Side-chain changes in a nanobody against an NLP/P60 protein

Our target is an NLP/P60 protein from Salinispora: MGGDGGVGRPGGDPPTIPPGFTLPGHTPTPVIVAVRWALAQVGTPYVFGGDCTSPHSGGAARQCDCSSLMQKAYGAAGFQLPRTTRDQVHAGTAVSDATAIRPGDLIFIPGSEGTVARPRHVGMAIGSGLIVQAPETGDVVKTSELSAWTDRIAAIRRIVPQ

Here is the starting nanobody, numbered sequentially along its chain: QVQLQESGGGLVQAGGSLRLSCAASGRFSSIIIWGWYRQAPGKEREFVATINRYGSTFYADSVKGRFTISRDNAKNTVYLQMNSLKPEDTAVYYCAAFIESDDPDTGDDTFKTYWGQGTQVTVSS

Every structure and every effect on binding here is computed, not measured.

In trial 1 we introduce T113Y, and predicted affinity falls sharply. The binder's T113, in CDR3, rests against target I17 and hydrogen bonds to the backbone of target P18. With tyrosine there, the model finds no reliable binding arrangement. The ring may be too large for a spot so close to the target backbone. The starting sequence remains our working design.

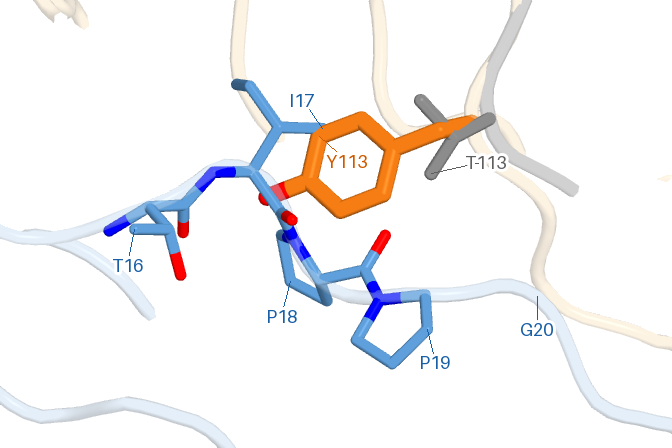
T113Y laid onto the earlier pose near target I17 and P18, with the old side chain gray, the new one orange and target residues blue. In every panel, a dashed line is a polar contact in that particular model; the text goes by what most predictions agree on, which may be fewer bonds.

Trial 2 combines F58L with T113Y, and this variant is predicted to lower affinity greatly. In the working design, F58 of CDR2 lies against target P14 and P15, while T113 holds the adjoining stretch. The variant cannot be placed with confidence. Since T113Y alone does similar damage, we learn little about the leucine, and we keep neither.

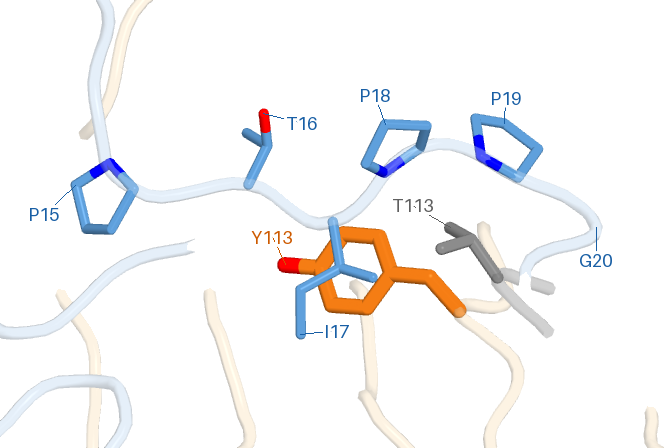
T113Y beside the target stretch from P15 to G20.

With G35Q and T110G in place for trial 3, the binder falls far short of the working design in the model. Its G35 only grazes target I17, and its T110 only brushes target F21 and T22, yet no dependable complex emerges. Glutamine may crowd a position that had no side chain, or glycine may loosen CDR3. We cannot separate the two.

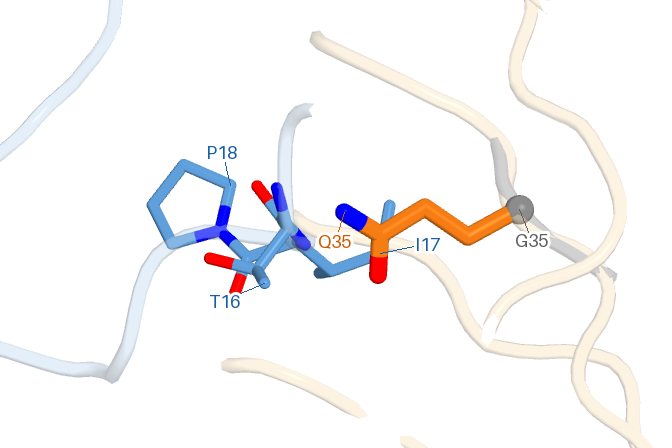
G35Q overlaid on the earlier pose, with target T16, I17 and P18.

In trial 4, computed affinity after F111V stands far below that of the working design. The binder's F111 pairs its backbone with target F21 and sets its ring among target F21, L23 and L39. The variant's pose is uncertain, but valine is plausibly too short to fill that hydrophobic patch.

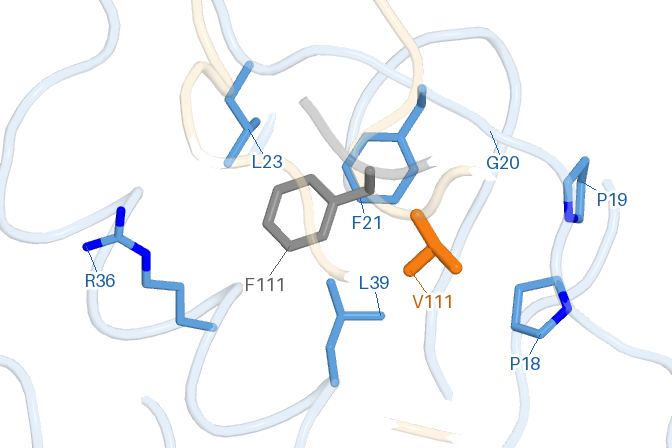
F111V overlaid on the earlier pose, among target F21, L23 and L39.

For trial 5 the mutations are Y54N and D108Y, and the predicted verdict is neutral for binding. The binder's Y54 touches target A40 and H56; asparagine gives up A40 but adds a hydrogen bond to H56. The binder's D108 lies against target T22 and P24 and hydrogen bonds to the G25 backbone, whereas tyrosine simply leans on G25. Gains and losses may cancel, and the working design stays.

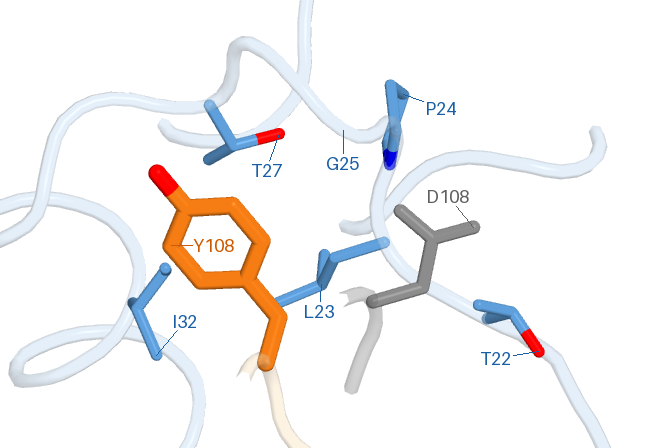
D108Y near target T22, P24 and G25.

Trial 6 pairs G35W with F111M, which, from what the model says, likely diminishes binding severely. There is no trustworthy pose to inspect. Methionine may be a poor substitute for the flat ring against target F21, L23 and L39, and tryptophan may not fit beside target I17. Either would agree with the earlier trials at these positions.

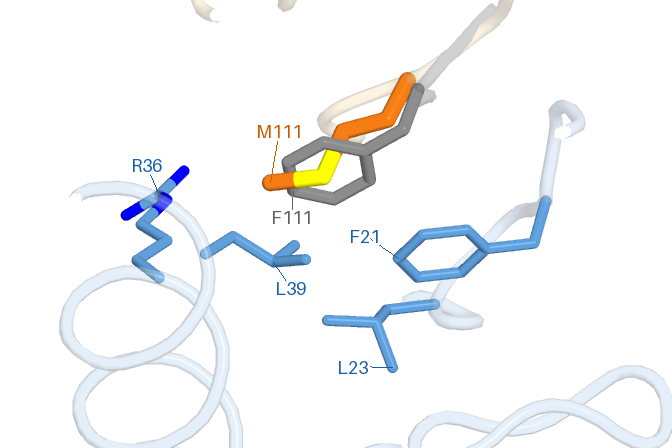
F111M overlaid on the earlier pose, with target F21, L23, R36 and L39.

With F98N introduced in trial 7, expected affinity falls. The binder's F98 sits against target P18 and F21, both good partners for an aromatic ring. A small polar amide probably cannot cover them, though the new pose is too uncertain to tell. We keep phenylalanine.

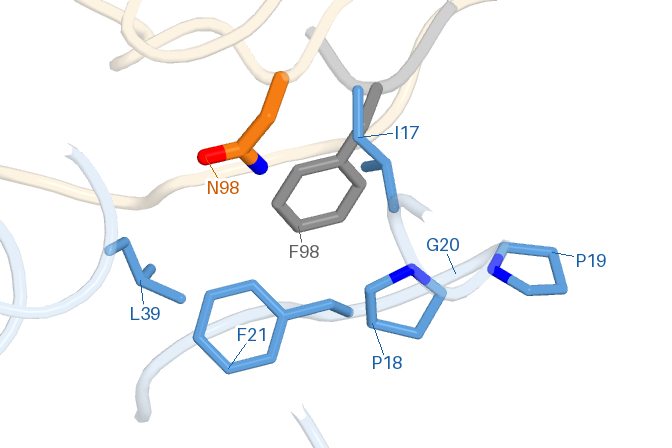
F98N near target P18, F21 and L39.

Trial 8, variant D109V, is predicted to be strongly affinity-enhancing. Both residues make a backbone hydrogen bond with target L23, but valine trades a salt bridge to target R36 for contact with target I32. Elsewhere, binder T110 gains a hydrogen bond to target T22, binder F47 reaches target P15, and binder I33 shifts from target I17 to P18. Perhaps stripping water from a carboxylate beside this nonpolar surface costs more than the salt bridge repays. D109V joins the working design.

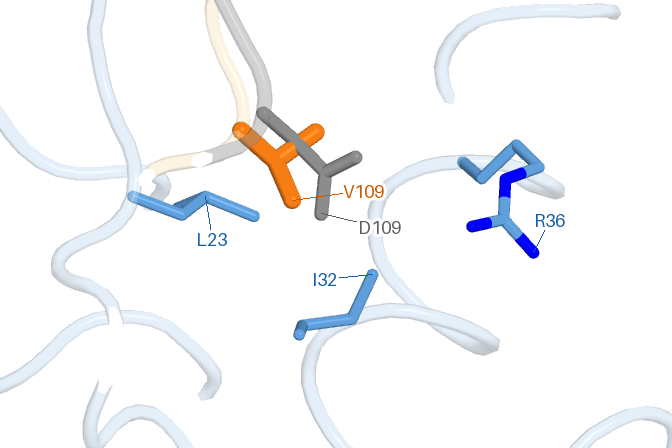
D109V with target L23, I32 and R36.

With S56N and F58K in place for trial 9, the binder roughly matches the working design in the model. Its residue 56 moves from target H56 to T44, and lysine leaves the ring's contact with target P15, just skimming G138. A new salt bridge between binder D102 and target R36 may offset the lost packing. Neither mutation is carried forward.

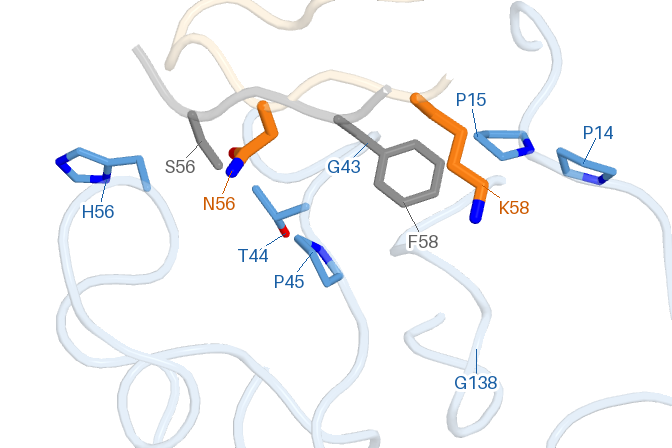
S56N and F58K near target P15, T44, H56 and G138.

In trial 10, predicted affinity after S30Y and F58L stands above that of the working design. In CDR1, S30 has no lasting contact, while tyrosine lies against target R36. At binder position 58, leucine exchanges the ring's contact with target P15 for G43, T44 and H56. The broader packing may explain the gain, but we cannot credit either mutation alone. We keep both.

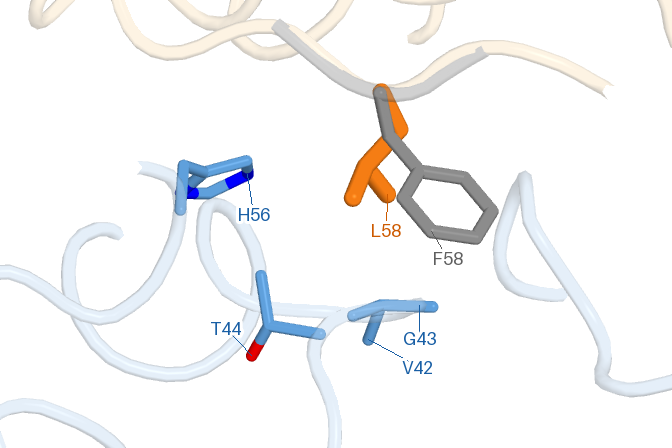
F58L with the old binder laid onto the new pose, beside target G43, T44 and H56.

Trial 11 makes the mutation Y54F, and the computed verdict is neutral. Either ring rests against target W37 and A40, so the hydroxyl seems to add little. Tyrosine stays.

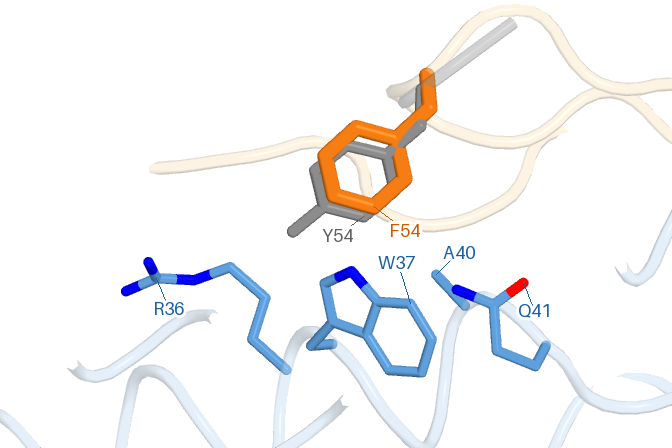
Y54F near target W37 and A40.

In trial 12, the model says that R53L likely enhances binding a great deal. The binder's R53, in CDR2, presses against target R36, bringing two positive charges together. Leucine keeps the contact without the charge, so relief of repulsion is the likely reason. R53L enters the working design.

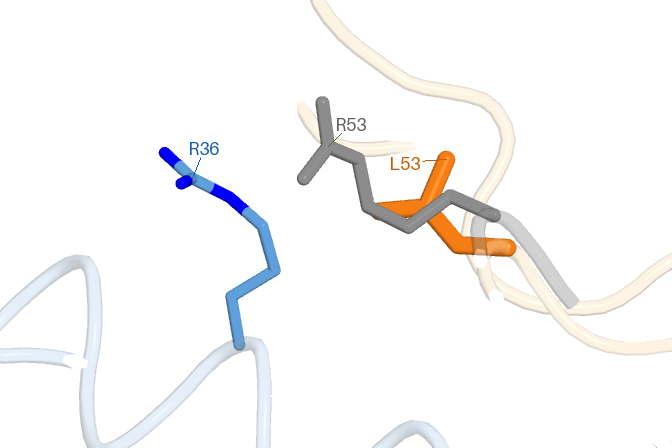
R53L beside target R36.

With E100G and G107D introduced in trial 13, modelled affinity drops. Glycine removes the salt bridge from binder E100 to target R36, while aspartate turns a glancing contact with target G25 into a closer one. Binder F111 also loses touch with target L39. The missing salt bridge is a reasonable suspect, though it is not tested alone, and we leave both mutations behind.

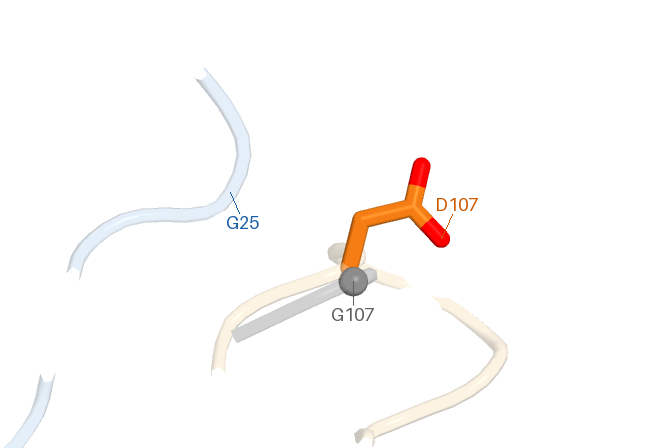
G107D beside target G25.

Trial 14, the variant with V109A and T113N, is predicted to preserve affinity. In the current working design, V109 no longer packs against target I32, and alanine retains its backbone bond to target L23. That suggests the earlier gain owes more to removing aspartate than to valine's bulk. Asparagine keeps threonine's contact with target I17 and hydrogen bonds to the P18 backbone, so a compact polar residue seems to fit. The working design is unchanged.

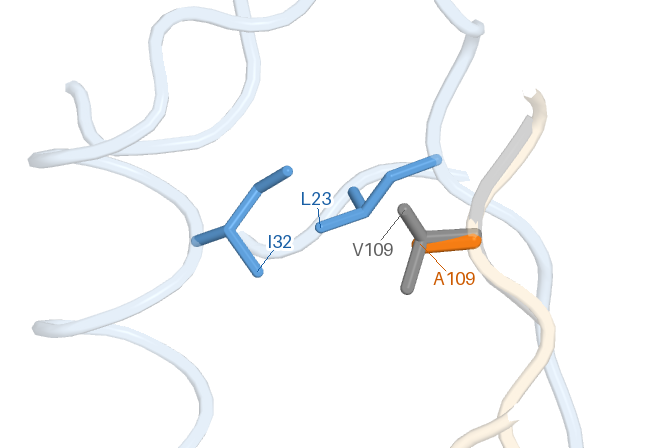
V109A with target L23 and I32.

With S56T and E100R in place for trial 15, the binder is predicted to underperform the working design by a wide margin. Threonine keeps serine's contact with target H56 and adds a hydrogen bond to it. Arginine replaces the salt bridge to target R36 with a nearby like charge. Several hydrogen bonds appear elsewhere, but repulsion plausibly outweighs them, although the two mutations are not separated. We keep neither.

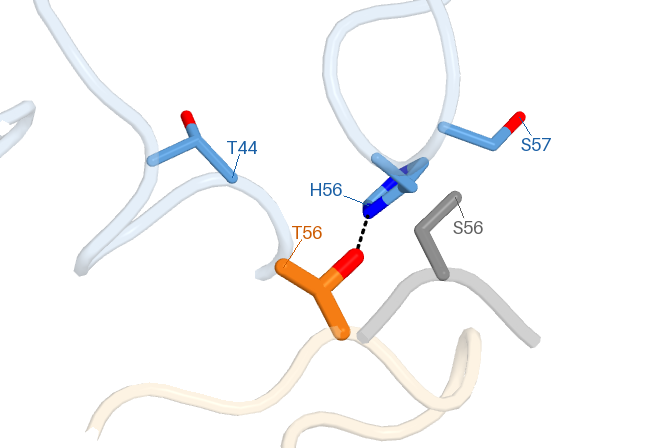
S56T near target T44, H56 and S57.

The best design overall carries S30Y, R53L, F58L and D109V, and is predicted to bind far better than the start, with a confidently modelled interface: QVQLQESGGGLVQAGGSLRLSCAASGRFSYIIIWGWYRQAPGKEREFVATINLYGSTLYADSVKGRFTISRDNAKNTVYLQMNSLKPEDTAVYYCAAFIESDDPDTGDVTFKTYWGQGTQVTVSS

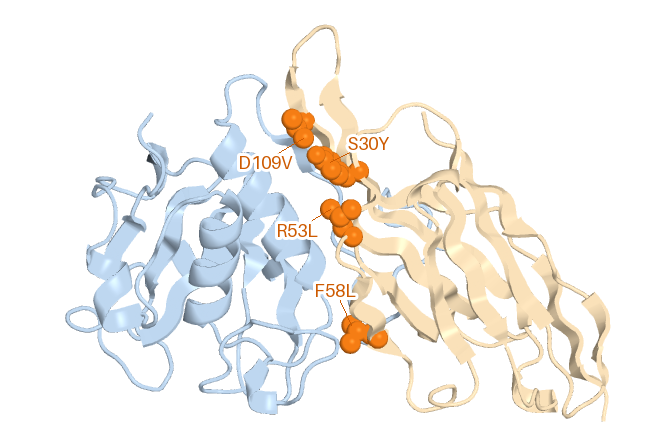
The whole final complex, with the target pale blue, the binder pale orange and side chains that differ from the start as orange spheres.

So what does this target want from a binder? Around target R36, the predictions favor uncharged packing from binder positions 53 and perhaps 30, with glutamate at 100 supplying the opposite charge. Over target P18, F21, L23 and L39, they favor the binder's aromatic F98 and F111, with the backbones of 109 and 111 hydrogen bonded to the target strand.

They also favor a small nonpolar side chain at binder position 109 and a compact polar one at 113. Positions 54 and 58 look more tolerant, with tyrosine and leucine in the best design. They argue against arginine at 53, aspartate at 109, tyrosine at 113 and losing the ring at 98 or 111. Less certainly, because those mutations come in pairs, they also argue against positive charge at 100 and bulk at 35.